The target is a TetR family regulatory protein from Bacillales.

Target sequence: MLQEERKKELKKQIFFTSIKLFKEYGYDNVTVEKIASSCGIAKGTFFNYFPKKEHVLLYLGSSQNEYLQEVTQKYKDVKMKQRILFIFKELLFIYLENSDLLKLTLSETIRSALKDESRNIDLFKETMTTLIEEAKINKTINTRFDSKYNCLCSCRNLF

Starting binder: DDEDEEILEIMFALFRKFKRLIEEAIDEFEDDGRSPRGRQEAVVVRGFYDFLEDFYEEFAEIVRQ

Computed backbone of the complex, before any changes:
């Protein structure tokens, strides 16, 4: 196993263990020492991957942004209104599953944006803006030609 | 129509939940109060809240057309 792959796997183990403990015991009741012992690592090893306990929440926020980006790229084979419906149904479901940590993740994301330690807010805004722009372009393309006999590119949703 | 109403209802529910989370975060930063850092954090949160309002209004307009 490459050294880089071993580091990535350990970071994921620390991340998932941390999230499990946060959900089980409450964020404030979980120390770095408890996380490290649960992973079978030294406390110093934790800090090699997450300089602070709060940085686990930033990593969670990044993972949520990656999922959001994936979800907003789905359903390109249906009409835009139906696509919007499916995307927001998926987002509502994820909100309900993660509601206990979302406030903490948001609070830490805001604090970190001021320190330039996270781009999570910017990435969220970019993803949502892209979805709006796709919706505007789709409407414009559909109205340029009589939709019943559209030959231009109904089979290609380019952008 | 019924599809448009369902879309708007789901969008409104999701944005209301996000706005509530953001409002709670605003309250926490304002309770930390008078520090220059707390005031800067409140500005960031307010900007994010305004973005979500603009986003909701834009998508609601698209759906209604």
């Amino acid at each position: 196993m490459l050294q880089e792959e071993r580091k990535k796997e350990l970071k994921k183990q620390i991340f998932f263990t941390s999230i499990k403990l946060f959900k089980e015991y409450g964020y404030d009741n979980v120390t770095v020492e408890k996380i490290a012992s649960s992973c079978g690592i030294a406390k110093g090893t934790f800090f090699n991957y997450f300089p602070k306990k709060e940085h686990v929440l930033l990593y969670l926020g990044s993972s949520q942004n990656e999922y959001l980006q994936e979800v907003t790229q789905k359903y390109k084979d249906v009409k835009m209104k139906q696509r919007i419906l499916f995307i927001f149904k998926e987002l509502l479901f994820i909100y309900l599953e993660n509601s206990d940590l979302l406030k903490l993740t948001l609070s830490e994301t805001i604090r970190s944006a001021l320190k330039d330690e996270s781009r999570n807010i910017d990435l969220f805004k970019e993803t949502m803006t892209t979805l709006i722009e796709e919706a505007k372009i789709n409407k414009t393309i559909n109205t340029r030609f009589d939709s019943k006999y559209n030959c231009l590119c109904s089979c290609r949703n380019l952008f | 129509d019924d599809e448009d109403e369902e879309i708007l209802e789901i969008m409104f529910a999701l944005f209301r939940k996000f706005k509530r989370l953001i409002e709670e975060a605003i309250d926490e930063f304002e309770d930390d109060g008078r520090s220059p850092r707390g005031r800067q954090e409140a500005v960031v949160v307010r900007g994010f809240y305004d973005f979500l309002e603009d986003f909701y209004e834009e998508f609601a307009e698209i759906v209604r057309q």

All structures and outcomes here were computed, not measured.

The first trial made the mutation Q40E in the binder's second helix, where Q40 rested against the target's L114. Predicted affinity was essentially unchanged, so the starting design remained the current lead. The similarly shaped glutamate kept that contact, suggesting that charge mattered little here.

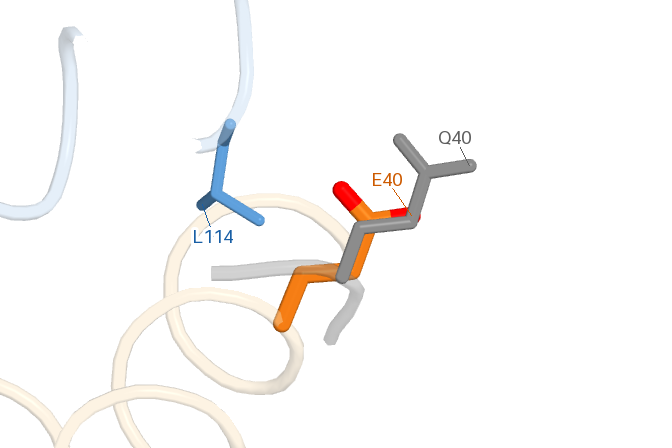
Q40E beside target L114, with the old side chain gray, the new one orange and target residues blue. Only one of the repeated predictions is pictured each time, with dashes for its possible hydrogen bonds; only those that persist from model to model count as bonds in the text.

Next came L21M in the first helix, replacing a leucine that touched target Y95, L102 and K103. It was predicted to be harmless but no help, and was not kept. Methionine gave up Y95 and reached L106, apparently an even exchange of hydrophobic contacts.

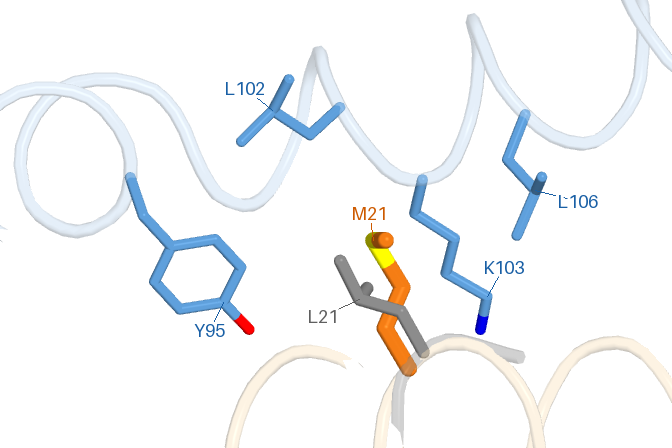
L21M with target Y95, L102, K103 and L106.

The third trial combined F18L+L21I+E41I. F18 had leaned on target Y95, L21 on Y95, L102 and K103, and E41 on I110 and L114. Predicted affinity increased, and this design became the current lead. L18 retained Y95, I21 traded Y95 for S99 and L106, and I41 touched only L114. Removing a charge from beside nonpolar residues may have helped, as may a better fit along the first helix, but no single mutation could be credited.

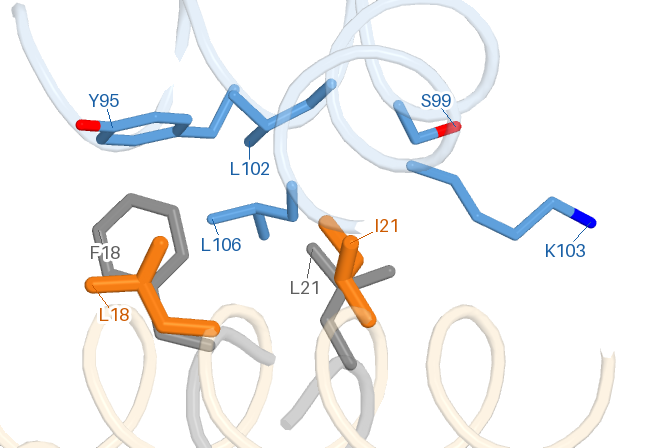
L21I and F18L with target Y95, S99, L102, K103 and L106.

F55K put a lysine in the second helix where phenylalanine had met target F88, M128 and I132. The variant outperformed the current lead in silico and replaced it. K55 touched just T129, while binder E3 gained a hydrogen bond to target Q82, and binder M11 and F15 reached target I84 and F88, respectively. Losing hydrophobic contacts is normally costly, so the local changes did not explain the result. Possibly the first helix settled better without the ring.

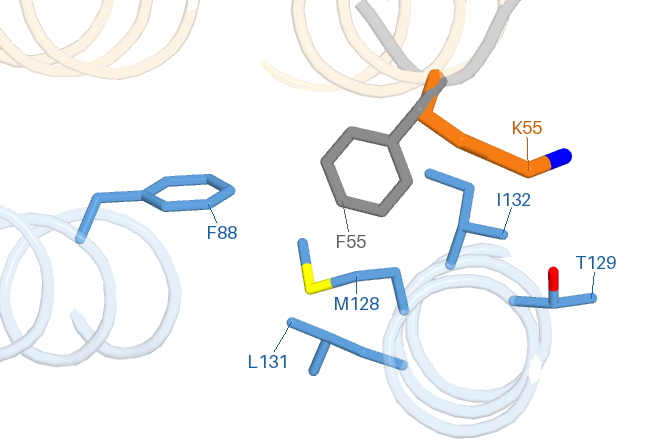
F55K with target F88, M128, T129, L131 and I132.

I10M altered a first-helix residue lying against target L85, F88 and K89. The predicted effect was negative, and the mutation was dropped. Methionine kept K89 and reached L92 but lost L85 and F88. The branched isoleucine probably filled this patch better than a long, flexible chain.

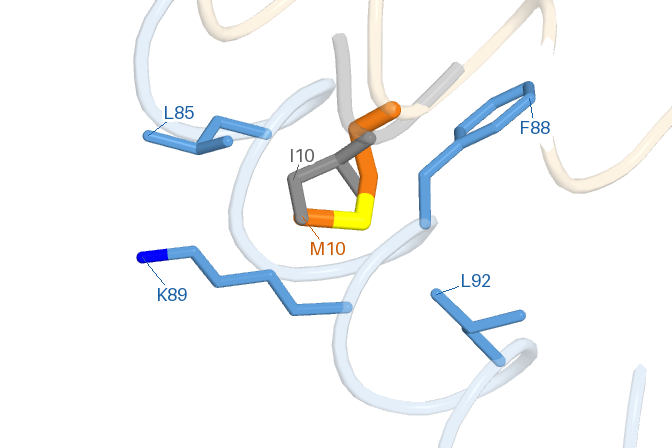
I10M with target L85, F88, K89 and L92.

L18I changed a leucine that, in the current lead, only grazed target F124. The predicted effect was neutral, and leucine stayed. Isoleucine touched Y95 instead, suggesting that the site tolerated either shape at this size.

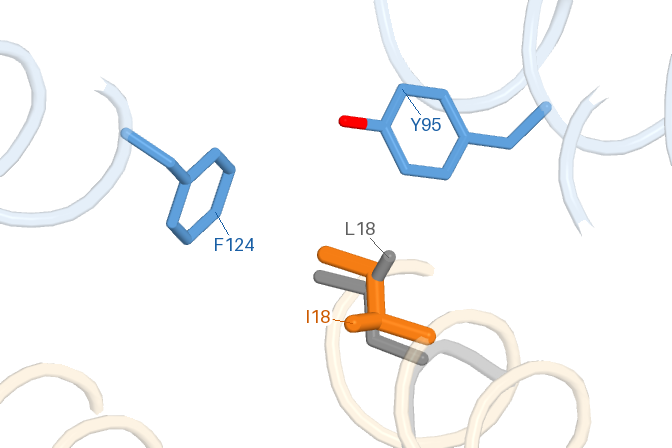
L18I with target Y95 and F124.

L18V replaced the same leucine, with its faint contact to target F124, by valine. Predicted affinity decreased, and the variant was set aside. V18 had no lasting contact with the target. Since isoleucine has the same branching near the backbone and was tolerated, valine was probably just too short.

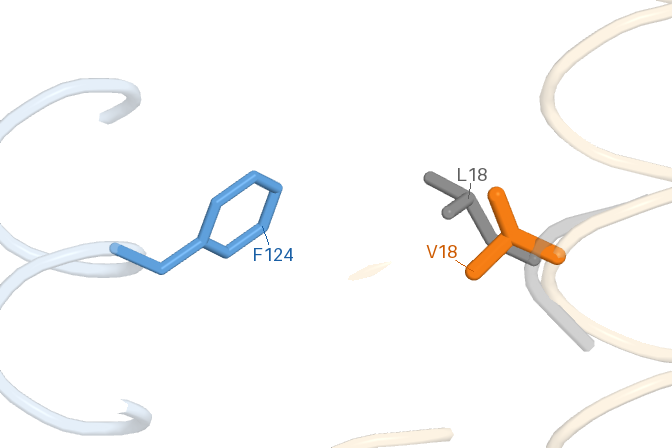
L18V with target F124.

E24Q removed the charge from a first-helix glutamate lying alongside target K103. Predicted affinity held steady, and the current lead stood. Glutamine preserved the contact, so the charge at position 24 seemed dispensable, even next to a lysine.

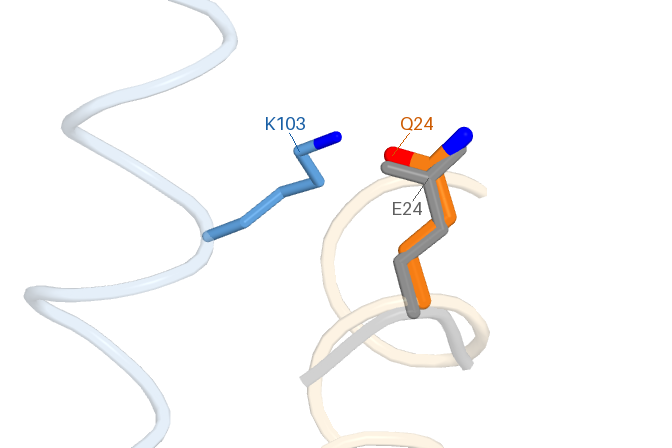
E24Q with target K103.

The ninth trial tested E3A+F29Y+K55L. E3 had hydrogen-bonded to target Q82, F29 in the binder's loop had covered S107, I110 and R111, and K55 had touched T129. The combination was predicted to be harmful and was discarded. A3 made no steady contact. Y29 hydrogen-bonded to R111 and the backbone of S107 but left I110, while L55 met F124, M128 and I132. The lost contacts may have outweighed the gains, though the cause was not isolated. As with the original phenylalanine, more hydrophobic contact at position 55 did not ensure a better prediction.

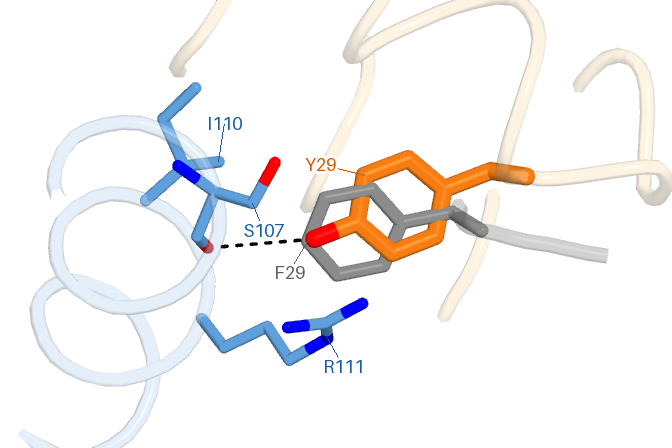
F29Y with target S107, I110 and R111.

I10V+F29E+F51I changed residues in both helices and the loop. I10 had touched target L85, F88 and K89; F29 had touched S107, I110 and R111; and F51 had touched F124, K125 and M128. Predicted affinity decreased sharply, and none was retained. The binder shifted on the target, leaving V10 against L92, E29 against R111 and L114, and I51 without a stable partner. Shrinking or charging several hydrophobic residues at once likely removed what held the original placement.

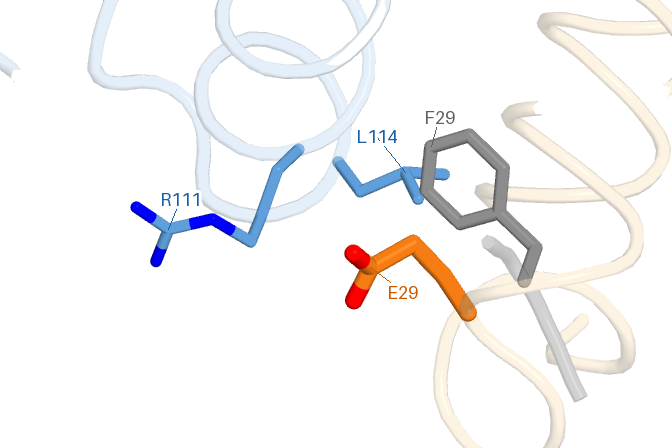
F29E with target R111 and L114, the old binder laid onto the new pose.

L14F enlarged a residue in the middle of the first helix that contacted target F88, L91 and L92. The predicted effect was positive, and the variant became the current lead. Phenylalanine kept those partners and added Y95 and F124, while binder L18 also settled against F124. The ring appeared to fill space that leucine had left open, in a hydrophobic pocket whose aromatic residues suited it.

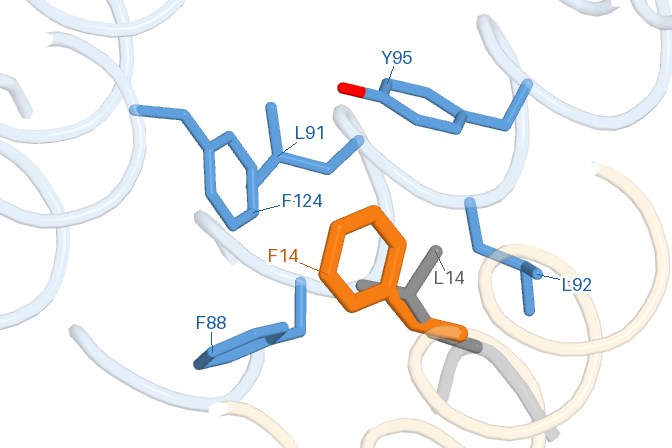
L14F with target F88, L91, L92, Y95 and F124.

F59V shrank a second-helix residue nestled among target I84, F88, L131 and I132. It underperformed the current lead by a wide margin in silico and was rejected. Valine reached only I84 and I132, and binder F51 and L52 both lost target F124. The large ring probably served as an anchor, with its removal loosening the helix beyond the mutated site.

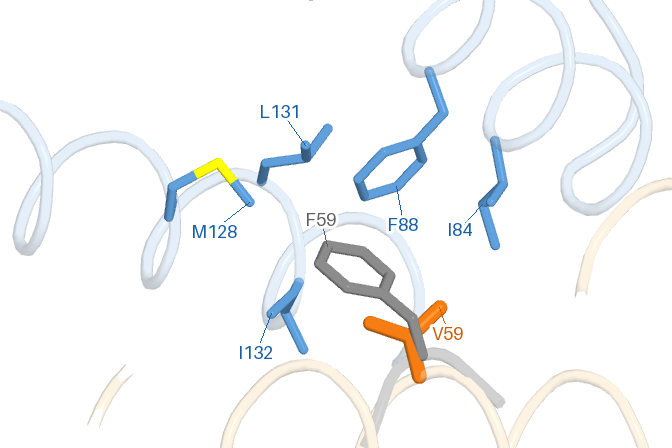
F59V with target I84, F88, M128, L131 and I132.

E6V+F15L+A25G fell entirely within the first helix. E6 had touched target L85 and formed a salt bridge with K89, F15 had met F88, and A25 had sat against L106 and S107. Predicted affinity decreased, so the current lead was unchanged. V6 and L15 had no consistent target contacts, and G25 made only a backbone hydrogen bond to S107. Any of these losses could have contributed, as could glycine's tendency to destabilize helices.

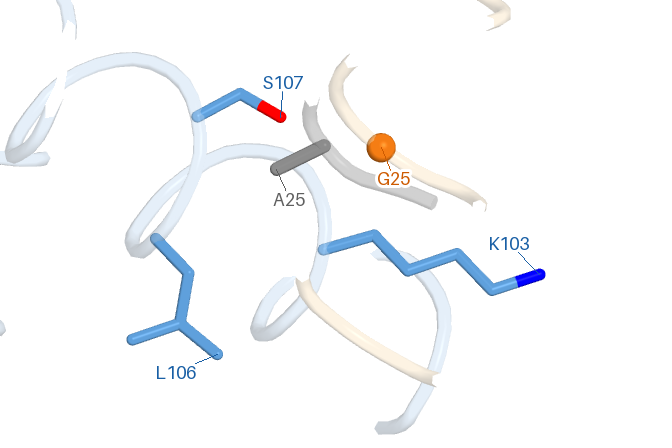
A25G with target K103, L106 and S107.

In I7L+K17Y+F51D, the outgoing I7 had contacted target K81 and L85, K17 had contacted L96, and F51 had spanned F124, K125 and M128. The predicted effect was strongly negative, and the set was abandoned. L7 added I84, and Y17 spread across Y95, L96, S99 and L102, hydrogen-bonding to the Y95 backbone. D51 formed a salt bridge with K125 but lost F124 and M128. Replacing that ring with a charge was a plausible cause, since the other mutations both gained contacts.

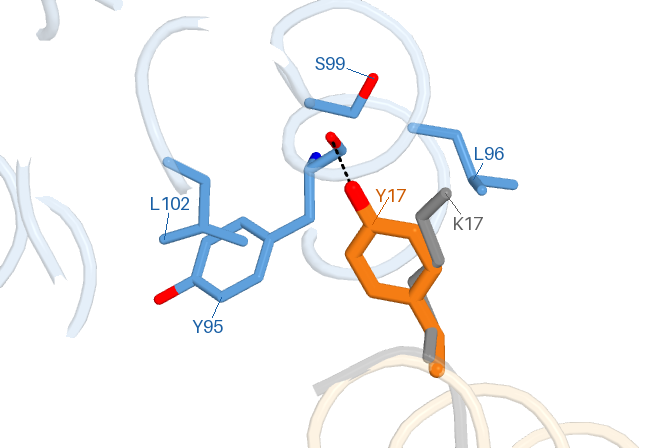
K17Y with target Y95, L96, S99 and L102.

I7M+F29Y+F51D again replaced I7, beside target K81 and L85, and F51, beside F124, K125 and M128, along with F29, beside S107, I110 and R111. This was predicted to be very harmful and was not adopted. M7 added I84, Y29 only brushed its neighbors, and D51 held just the salt bridge to K125. Every variant lacking F51 had fared much worse, suggesting that the ring mattered, although it was never mutated alone.

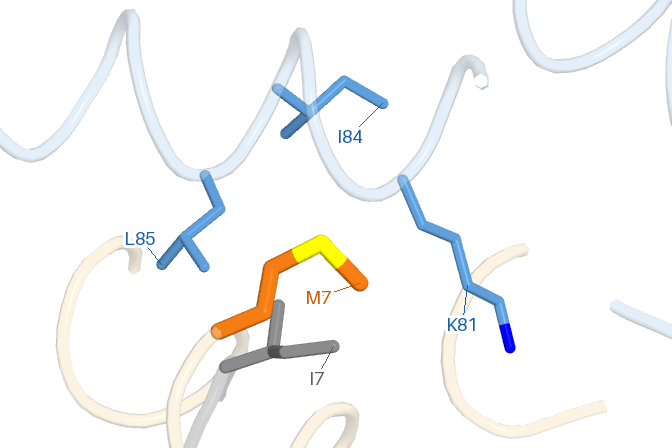
I7M with target K81, I84 and L85.

I10Q+F14S+I21F reworked the first helix's binding face. I10 had touched target L85, F88, K89 and L92; F14 had touched F88, L91, L92, Y95 and F124; and I21 had touched S99, L102 and K103. Predicted affinity decreased steeply, and the current lead was retained. The binder could no longer be placed reliably, so no new contacts could be read. Polar residues at 10 and 14 probably undermined the hydrophobic center, while the effect of F21 could not be separated.

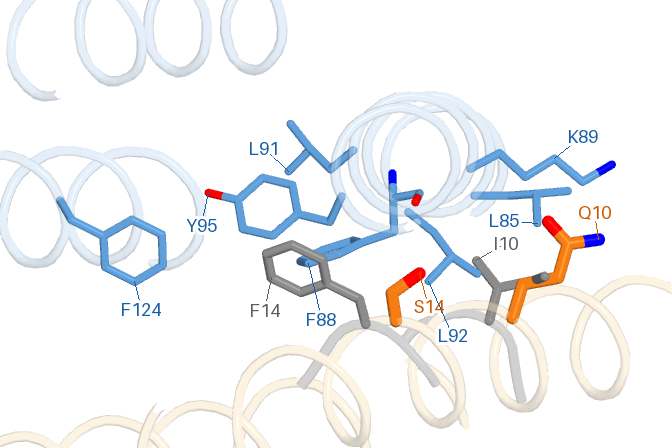
F14S and I10Q with target L85, F88, K89, L91, L92, Y95 and F124, the variant laid onto the earlier design's pose.

E9R reversed the charge of a first-helix residue with no regular target contact. Predicted affinity stayed about the same, and the mutation was not carried forward. Arginine found no partner either, as expected for a position outside the interface.

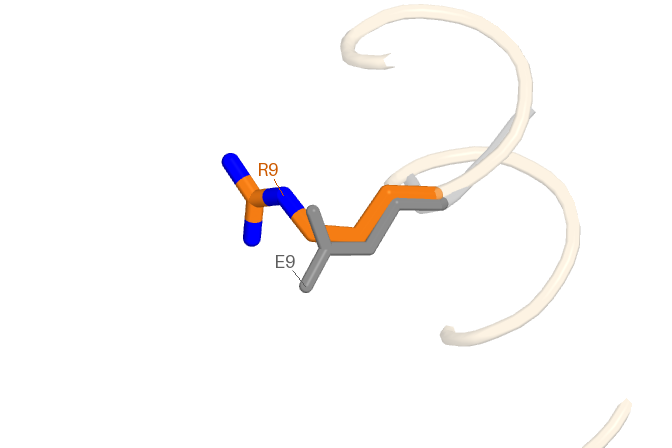
E9R, with no target residue close enough to be drawn.

The best design overall carried L14F+F18L+L21I+E41I+F55K. It far outperformed the starting binder in silico, and its interface was predicted with confidence.

Final binder: DDEDEEILEIMFAFFRKLKRIIEEAIDEFEDDGRSPRGRQIAVVVRGFYDFLEDKYEEFAEIVRQ

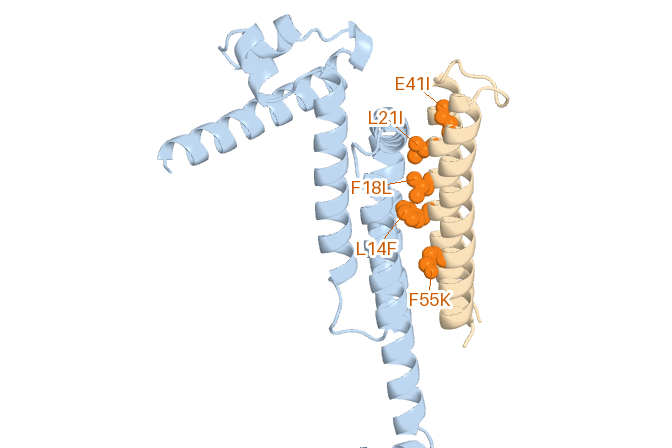
The final complex, with the target pale blue, the binder pale orange and side chains that differ from the start as orange spheres.

For this target, the predictions favor two helices presenting well-fitted hydrophobic side chains to the surface around target F88, L92, Y95, F124 and I132. Single mutations give the clearest guidance on the binder: phenylalanine over leucine at 14, phenylalanine over valine at 59, isoleucine over methionine at 10, and leucine or isoleucine over valine at 18. Combined mutations suggest also keeping phenylalanine at 51 against target F124 and M128, and perhaps at 29 against target I110. Medium-sized hydrophobic residues appear suitable at 21 and 41, whereas 55 favors lysine over phenylalanine despite its hydrophobic neighbors.

At the edges, binder E6 and E28 form modelled salt bridges with target K89 and K103, but the charge changes tried at binder positions 9, 24 and 40 made little difference. The predictions argue against shrinking the hydrophobic anchors, making them polar, or expecting a new salt bridge or hydrogen bond to make up for a lost ring.